The target is TomA0, a protein from Burkholderiales, and the binder is a nanobody whose residues are numbered sequentially along the chain.

Target sequence, TomA0: MRNQSVVEQPIAIDPSDRFVKVTRINPQGFVEFEFAIGTPELCVELMLPPTAFEEFCLAQKASRLDAFGNFVRH

Starting nanobody, the first baseline: DVQLVESGGGLVQPGGSLRLSCAASGRTISNLLTGWFRQAPGKEREFVVAINRNGITIDAVSLEGRFTISRDNAKNTVYLQINSLRPEDTAVYYCASVERSGRLSYPPDDDDQYWGQGTLVTVSS

The two are predicted to dock like this:
């Protein structure tokens, strides 16, 4: 039984991949998130208003992660 | 109280290099999340690089790896090495830091973080 989806895509970690994981929306409405390159756990903590956050994600070409570290659907 | 003082800006030719410094007082820099931001004439302040409390560094993709942040805990200073300078790198460069549980923000609300006064980098032939 062979599955084409195991053809190294999820295993081939590109050290230049960028990730954003939203951790909270604060009481003022700012999006609090972690921004990482290569490994989502090695991150810096940022926060931005929602519009600036969306622009940041596009500008950084970052993949969105949910709270469990899974990619958010496109 | 925390004070950040940037230095090292100046006029430089395209292709050149500069090292900016952000000297901290009032707190130990290794306990802070520190980043560099820049604001070009007529543009909004933008993220450049950051270094977290564990020494992990993150840069903006548009800089193409030309900018490197580092920290010297003995001098309580964060540095920004800027290589292969281009005219579009002309901007005022700001150092900003937040305490332990804080998150770096830019703009508009930065009441919870410390900013330096900025240092001007001009790249002109």
């Amino acid at each position: 039984m062979r599955n084409q989806s195991v053809v190294e895509q999820p295993i081939a970690i590109d050290p230049s991949d960028r990730f954003v994981k939203v951790t909270r929306i604060n009481p003022q409405g700012f999006v609090e998130f972690e921004f990482a390159i290569g490994t989502p756990e090695l991150c810096v903590e940022l926060m931005l208003p929602p519009t600036a956050f969306e622009e940041f994600c596009l500008a950084q070409k970052a993949s969105r992660l949910d709270a469990f570290g899974n990619f958010v659907r496109h | 109280d925390v004070q950040l003082v940037e230095s090292g800006g100046g006029l430089v030719q395209p292709g050149g290099s500069l090292r900016l410094s952000c000297a901290a007082s009032g707190r130990t820099i290794s306990n802070l999340l520190t980043g560099w931001f820049r604001q070009a004439p007529g543009k909004e302040r933008e993220f450049v690089v950051a270094i977290n409390r564990n020494g992990i560094t993150i840069d903006a993709v548009s800089l193409e790896g030309r900018f490197t942040i580092s920290r010297d805990n003995a001098k309580n200073t964060v540095y920004l090495q800027i290589n292969s300078l281009r005219p579009e790198d002309t901007a005022v460069y700001y150092c900003a830091s937040v305490e332990r549980s804080g998150r770096l923000s830019y703009p508009p609300d930065d009441d919870d973080q410390y900013w330096g006064q900025g240092t001007l980098v001009t790249v002109s032939s």

Both the structures and the verdicts below on which variant binds better come from computation, and no experiment has checked them.

Trial 1 makes two replacements, R53D in CDR2 and R103N in CDR3. The variant is far less likely to bind than the baseline, by the model, and the baseline stands. In the baseline, Arg53 forms a salt bridge with the target's Glu45. Arg103 forms another with the target's Glu32, hydrogen-bonds to Thr23 and to the backbone of Phe33, and lies against Glu45, Leu46 and Met47. The variant has no reliably predicted pose, so its own contacts cannot be read. A likely reason is charge: the target is acidic here, and the pair of replacements removes two positive charges and adds a negative one. The trial does not separate the two.

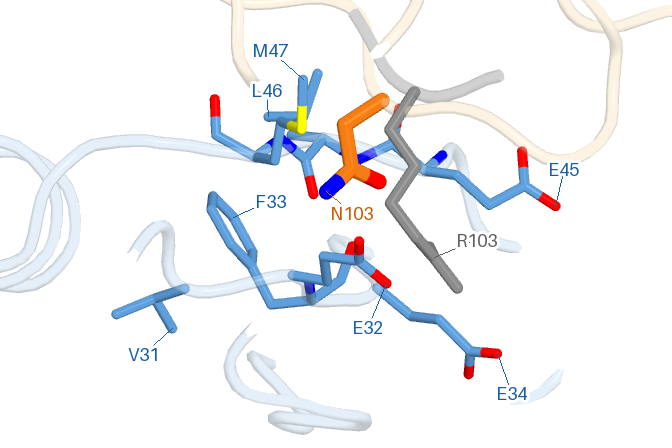
R103N, with the old side chain in gray, the new one in orange and target residues including Glu32, Glu45, Leu46 and Met47 in blue, the variant laid onto the earlier design's pose. Each close-up shows one of several predicted models, with close polar atoms joined by dashes; the text counts only contacts that most of the models share.

Trial 2 combines L33V in CDR1, N54L and I58V in CDR2, and D110T in CDR3. By the model, this variant is more likely to bind, and it becomes the baseline. Leu33 packs against the target's Val44 and Glu45, whereas Val33 only grazes Val44. Ile58 contacts Phe35, Ala36, Ile37 and Val44 on the target; Val58 keeps Phe35 and Val44. Positions 54 and 110 have no steady target contact before or after. Around them, the binder's Phe47 shifts from Phe35 and Phe56 to Leu46, and Asn52 gains packing on Val44. The direct contacts shrink overall, so they do not explain the gain, and none of the four replacements can be credited alone.

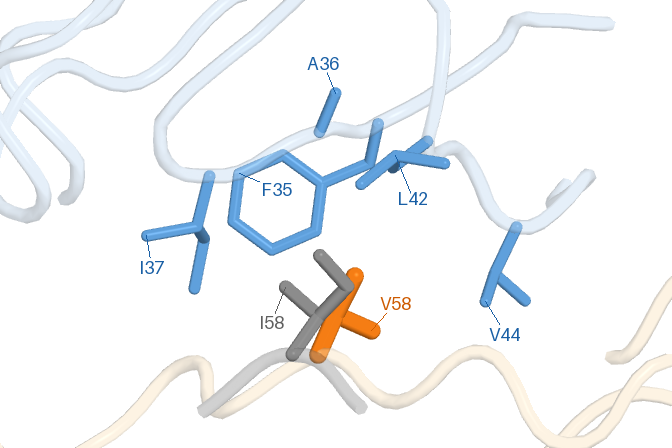
I58V beside the target's Phe35, Ala36, Ile37, Leu42 and Val44.

Trial 3 pairs V58I in CDR2 with S105L in CDR3. The model rates the variant far less likely to bind, and the baseline is unchanged. Val58 rests on the target's Phe35 and Val44, and Ser105 on Met47; the variant's pose is too uncertain to show what replaces these contacts. Isoleucine at 58 was part of the starting design, so it is not inherently incompatible with the site. The larger, nonpolar leucine at 105 may be the greater burden, but the pairing leaves that open.

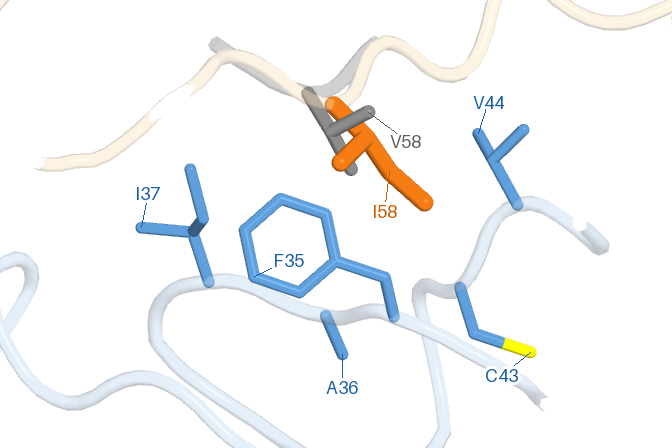
V58I near the target's Phe35, Ala36, Ile37, Cys43 and Val44, laid onto the earlier design's pose.

Trial 4 changes two neighbors in CDR3, S105E + P107T. Again the variant is far less likely to bind, by the model, and the baseline is retained. Ser105 packs against the target's Met47 and Pro107 against its Pro49, and neither contact can be confirmed in the variant, which lacks a dependable pose. Glutamate brings a negative charge to a spot facing a nonpolar methionine, which probably suits it poorly, though the loss of Pro107 may also contribute.

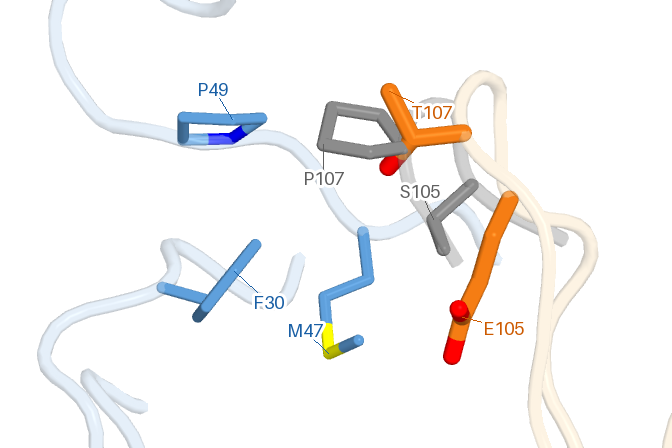
S105E and P107T beside the target's Phe30, Met47 and Pro49.

Trial 5 joins I56Y in CDR2 to D111V in CDR3. The outcome is a variant more likely to bind, by the model, and it is carried forward as the baseline. Ile56 packs on the target's Leu42 and Cys43; Tyr56 keeps Leu42 only. Asp111 has no steady contact, while Val111 lightly touches Met47. Elsewhere, Phe47 returns to the target's Phe35 and Phe56, and the binder's Asp59 regains a salt bridge with Arg18, while Asn52 gives up its packing on Val44. One plausible reason is that valine suits the nonpolar surroundings of Met47 better than a charged aspartate, but the share owed to each replacement is unknown.

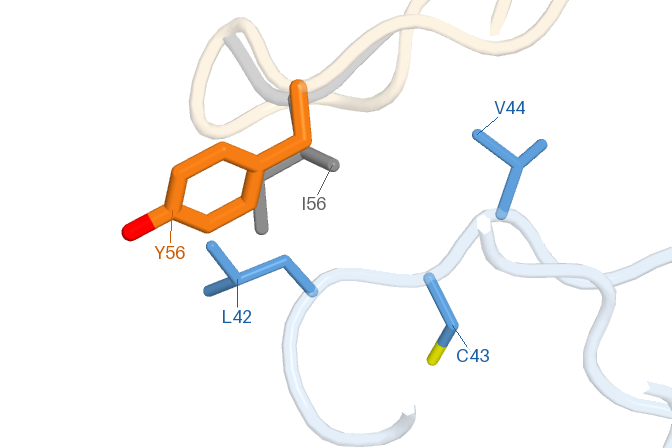
I56Y beside the target's Leu42, Cys43 and Val44.

Trial 6 tests V58W in CDR2 with L104A in CDR3. This variant is far less likely to bind, by the model, so the baseline is kept. Val58 now packs on the target's Phe35, Ala36, Ile37 and Val44. Leu104 covers Leu46 with its side chain, while its backbone hydrogen-bonds with the backbones of Glu45 and Met47. No trustworthy pose emerges for the variant. Size is the probable difficulty, with tryptophan much larger than valine and alanine too small to cover Leu46 as leucine does.

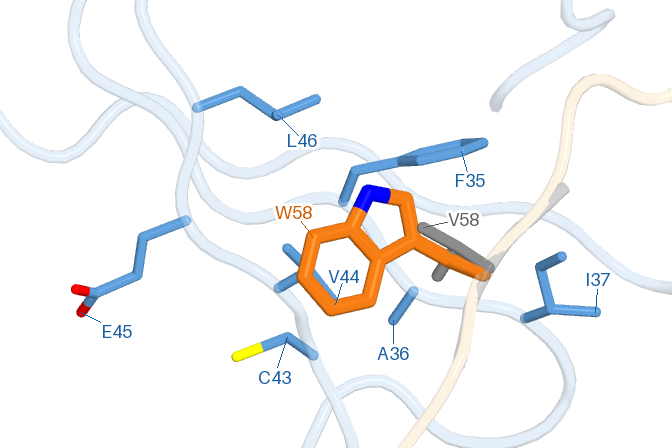
V58W near target residues including Phe35, Ile37, Val44 and Leu46, laid onto the earlier design's pose.

Trial 7 places L104Y + D109N in CDR3. By the model, binding becomes far less likely, and the baseline does not move. Leu104 has the same contacts as before, with Leu46, Glu45 and Met47 of the target, whereas Asp109 has no steady contact to lose. The variant's pose cannot be trusted. Tyrosine is bulkier than leucine and carries a polar hydroxyl, which may not suit the place beside Leu46.

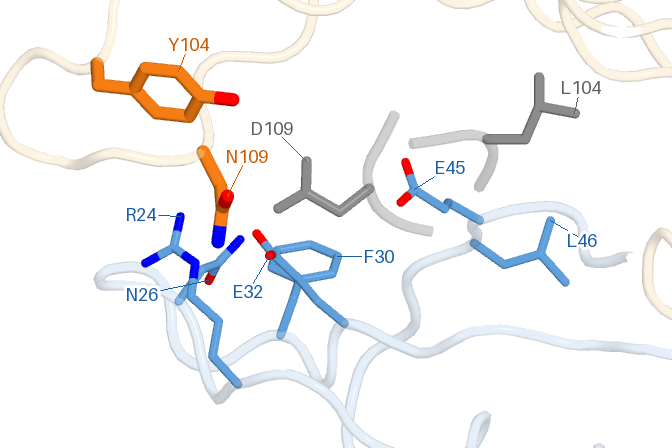
L104Y and D109N near target residues including Phe30, Glu32, Glu45 and Leu46, laid onto the earlier design's pose.

Trial 8 brings together V58M in CDR2 and Y106V in CDR3. The variant is far less likely to bind than the baseline, by the model, which therefore stays. Here the pose survives. Met58 holds Phe35, Ile37 and Val44 on the target, adds Cys43 and loses Ala36. Val106 forms a backbone-to-backbone hydrogen bond with Met47 but drops the packing of Tyr106 on Leu48, and Pro107 gains Phe30. The smaller, non-aromatic valine may cover Leu48 less well, yet the contacts alone do not account for so large a drop.

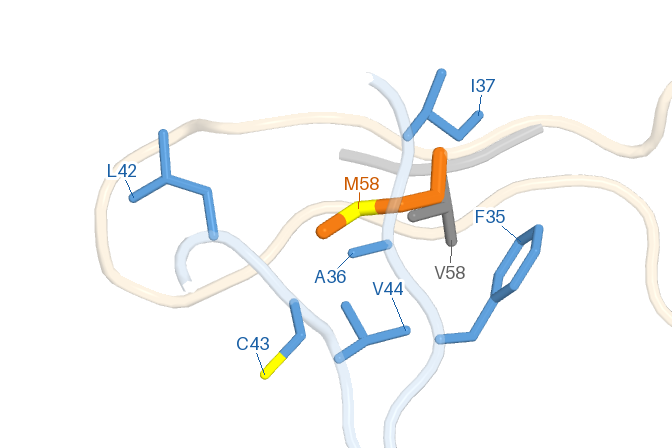
V58M beside target residues including Phe35, Ile37, Cys43 and Val44.

Trial 9 revisits the same two positions with V58F + Y106I. It is less likely to bind, by the model, though the fall is not as steep as in trial 8, and the baseline holds. Phe58 keeps all four target contacts of Val58 and adds Leu42 and Cys43. Ile106 keeps Leu48 and gains a backbone-to-backbone hydrogen bond with Met47. On contacts alone the variant looks richer, so they do not explain its poorer prediction.

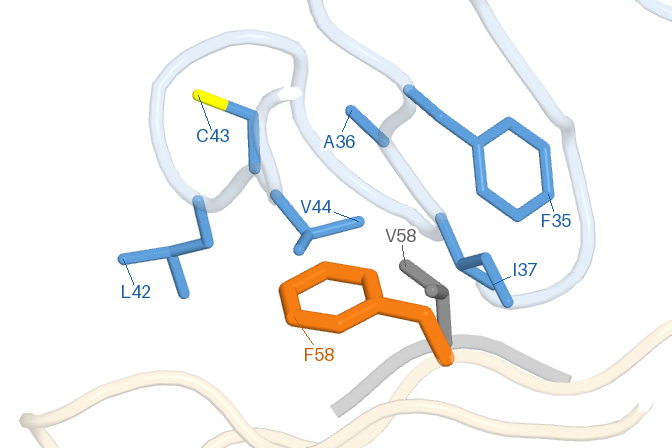
V58F beside target residues including Phe35, Ile37, Leu42, Cys43 and Val44.

Trial 10 introduces R103P and P108Y, both in CDR3. The model finds the variant far less likely to bind, leaving the baseline in place. Arg103 now forms salt bridges with both Glu32 and Glu45 of the target and packs along Leu46 and Met47, while Pro108 has no steady contact. With proline at 103 the positive charge that answers two acids is gone, a probable cause of the loss, although the variant's pose is unreliable and the tyrosine is not tested alone.

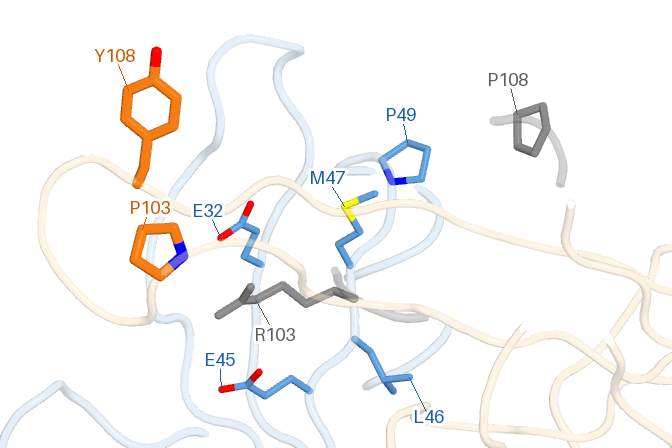
R103P and P108Y near the target's Glu32, Glu45, Leu46, Met47 and Pro49, laid onto the earlier design's pose.

Trial 11 sets Y56I in CDR2 alongside S105L in CDR3. The result is less likely to bind, by the model, and the baseline remains. Ile56 packs on the target's Leu42 and regains Cys43, and Asn52 again reaches Val44. Ser105, whose side chain hydrogen-bonds to the backbone of Met47, gives way to a leucine that only packs there, and the neighboring Leu104 loses its backbone hydrogen bond with Glu45. Leucine cannot make the side-chain hydrogen bond that serine does, which may be why the variant slips.

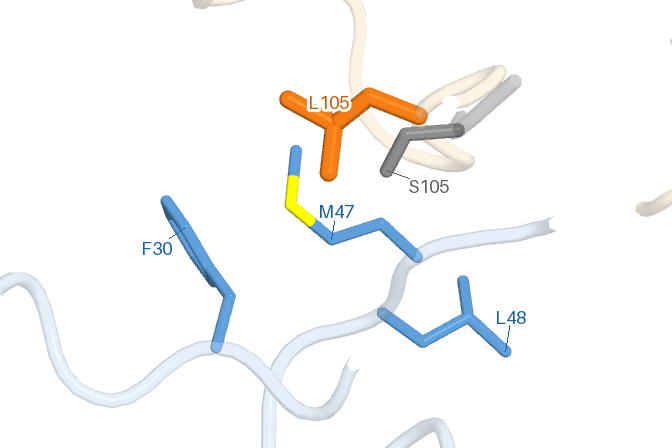
S105L beside the target's Phe30, Met47 and Leu48.

Trial 12 repeats Y56I, now with D109N in CDR3. This variant is more likely to bind, by the model, and becomes the baseline. Isoleucine, the starting residue at 56, once more packs on Leu42 and Cys43 of the target, with Asn52 on Val44. Asp109 touches nothing steadily, while Asn109 packs on Phe30. Losing a charge next to an aromatic ring may help. Since Y56I appears in both this trial and the previous one, S105L looks the likelier cause of the earlier loss; likewise, D109N is a less likely culprit than L104Y in trial 7.

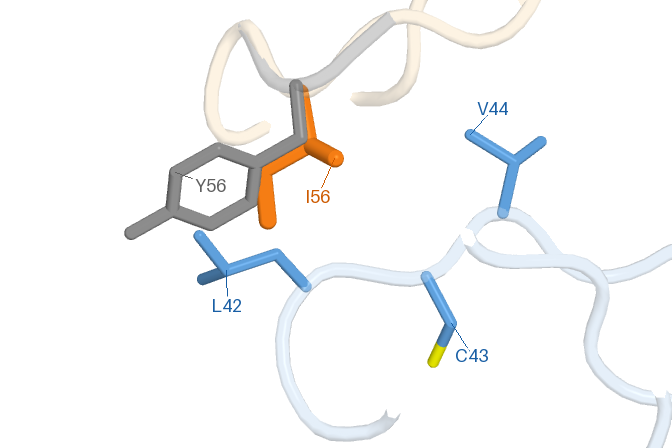
Y56I beside the target's Leu42, Cys43 and Val44.

Trial 13 puts S105E + Y106R into CDR3. By the model the variant is far less likely to bind, and the baseline persists. Ser105 bonds to and packs on Met47, and Tyr106 packs on Leu48, both on the target; the variant offers no dependable pose for comparison. Two charged side chains now face a largely nonpolar patch, a probable mismatch.

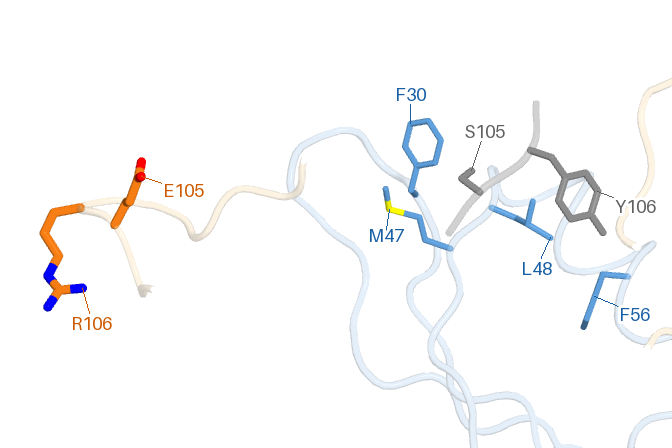
S105E and Y106R near the target's Phe30, Met47, Leu48 and Phe56, laid onto the earlier design's pose.

Trial 14 makes V58I in CDR2 and L104V in CDR3. The variant is far less likely to bind, by the model, and does not displace the baseline. Val58 packs on the target's Phe35, Ile37 and Val44; Leu104 packs on Leu46 and keeps its backbone hydrogen bond with Met47. Both replacements are conservative, and without a reliable pose the contacts give little explanation. Valine's shorter side chain may cover Leu46 less fully.

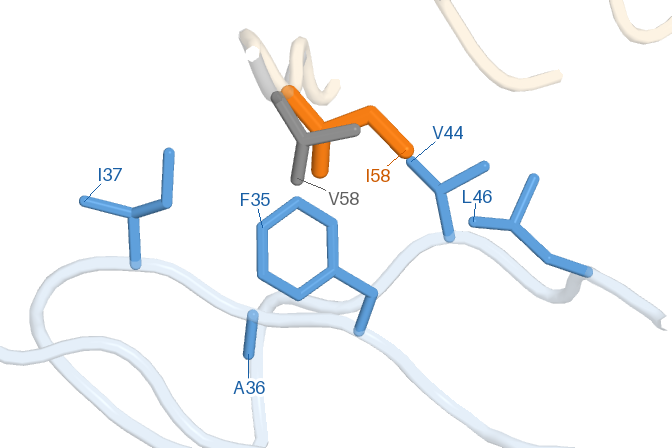
V58I near the target's Phe35, Ala36, Ile37, Val44 and Leu46, laid onto the earlier design's pose.

Trial 15 gathers four replacements, A50T and D59F in CDR2 with G102P and S105A in CDR3. It is far less likely to bind, by the model, and the baseline is untouched. Ala50 only brushes the target's Val44, and Gly102 has no steady contact. Asp59 matters more on paper, with a salt bridge to Arg18 and a backbone hydrogen bond to the same residue, as does Ser105 with its bond to Met47. Phenylalanine cannot form the salt bridge, nor alanine the side-chain hydrogen bond, so both are suspects, but the pose is unclear and the four effects are inseparable.

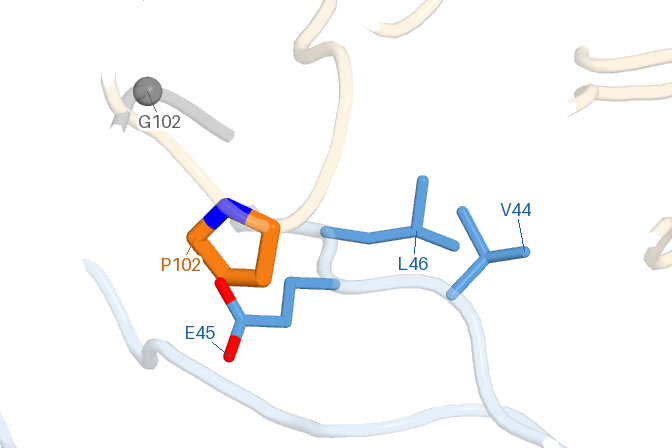
G102P near the target's Val44, Glu45 and Leu46, laid onto the earlier design's pose.

Trial 16 matches V58W in CDR2 with L104S in CDR3. Once more the variant is far less likely to bind, by the model, and the baseline stays. The contacts at stake are those of trial 14, and again no firm pose replaces them. Serine is small and polar where leucine covers Leu46, and tryptophan is far larger than valine; either could be at fault.

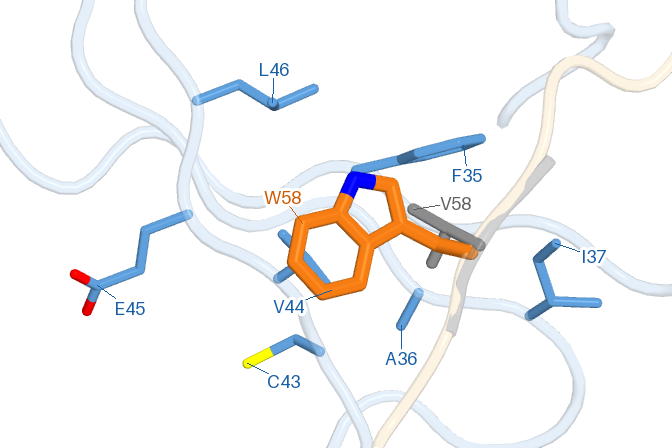
V58W near target residues including Phe35, Ile37, Val44 and Leu46, laid onto the earlier design's pose.

Trial 17 trims two CDR3 side chains with S105G + Y106V. The variant is less likely to bind, by the model, so the baseline is kept. Gly105 only grazes Met47 of the target and lacks the side-chain hydrogen bond of serine. Val106 touches Met47 and Leu48 lightly, where Tyr106 packs firmly on Leu48. The smaller side chains probably leave this patch less well covered.

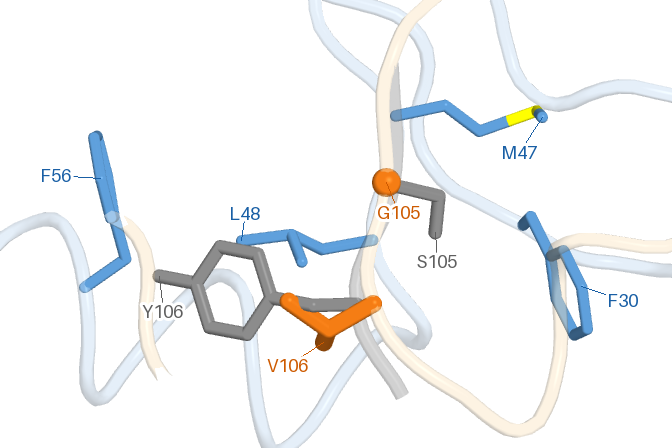
Y106V and S105G beside the target's Phe30, Met47, Leu48 and Phe56.

Trial 18 combines N52L in CDR2 with Y106R in CDR3. The variant is far less likely to bind, by the model, and the baseline continues. The side chain of Asn52 hydrogen-bonds to the backbone of the target's Cys43 and packs on Val44, while Tyr106 packs on Leu48. The new pose is not dependable. Leucine cannot replace the hydrogen bond, and arginine puts a charge beside a nonpolar residue; each may contribute.

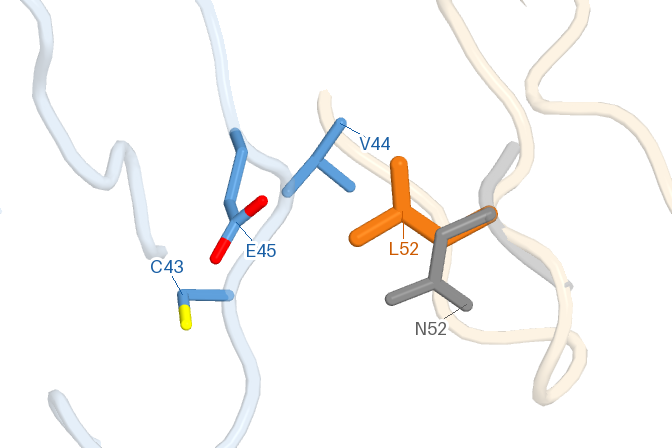
N52L near the target's Cys43, Val44 and Glu45, laid onto the earlier design's pose.

Trial 19 applies L104D + S105N within CDR3. The variant is far less likely to bind than the baseline, by the model, which is retained. Leu104 packs on the target's Leu46, and Ser105 bonds to and packs on Met47; the variant's contacts cannot be resolved. Aspartate places a negative charge against Leu46, with the acidic Glu45 next in sequence, which is probably unfavorable. Asparagine is also polar, so its part is harder to judge.

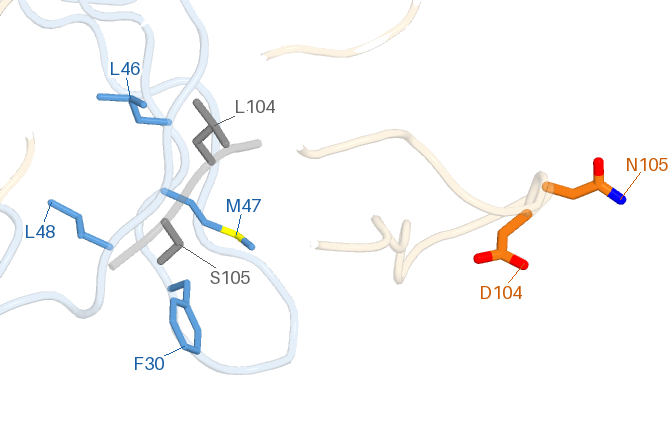
L104D and S105N near the target's Phe30, Leu46, Met47 and Leu48, laid onto the earlier design's pose.

The best design is therefore the variant from trial 12, which the model rates far more likely to bind than the starting nanobody. It differs from the start by L33V + N54L + I58V + D109N + D110T + D111V.

Final design: DVQLVESGGGLVQPGGSLRLSCAASGRTISNLVTGWFRQAPGKEREFVVAINRLGITVDAVSLEGRFTISRDNAKNTVYLQINSLRPEDTAVYYCASVERSGRLSYPPNTVDQYWGQGTLVTVSS

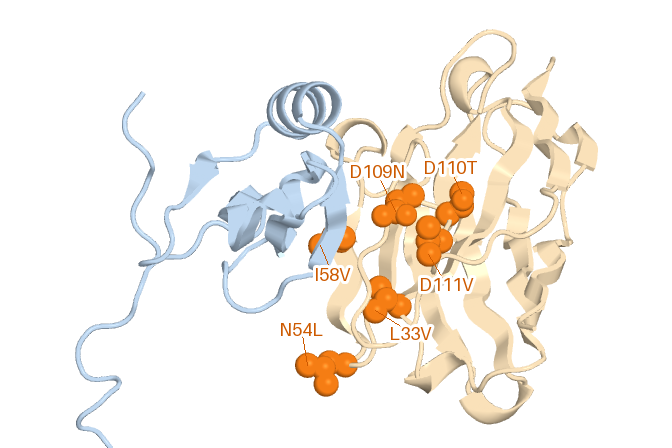
The whole final complex, with the target in pale blue, the binder in pale orange and the side chains that differ from the start as orange spheres.

Taken together, the predictions favor a binder that meets TomA0 with a mostly nonpolar surface and a few well-placed polar groups. In CDR3, position 103 favors arginine, whose positive charge faces Glu32 and Glu45. Position 104 favors leucine against Leu46; alanine, serine, valine, tyrosine and aspartate all coincide with large predicted losses, though always alongside another replacement. Position 105 favors a small side chain that can hydrogen-bond to the backbone of Met47, and serine outlasts leucine, glutamate, glycine, alanine and asparagine. Position 106 favors an aromatic tyrosine over Leu48, with arginine, valine and isoleucine all found in poorer variants.

In CDR2, position 58 favors a modest nonpolar residue. Valine is carried forward, isoleucine is present in the starting design but fails in both later pairings, and methionine, phenylalanine and tryptophan bring no gain. Position 56 accepts isoleucine or tyrosine against Leu42. Asn52, bonded to the backbone of Cys43, and Asp59, paired with Arg18, are best kept, although each was tested only in company.

Along the acidic stretch at 109 to 111, replacing aspartates with uncharged residues accompanies every predicted improvement, but never in isolation. The clearest things to avoid are losing the positive charge at 103, placing charge at 104 to 106, and putting a very large side chain at 58.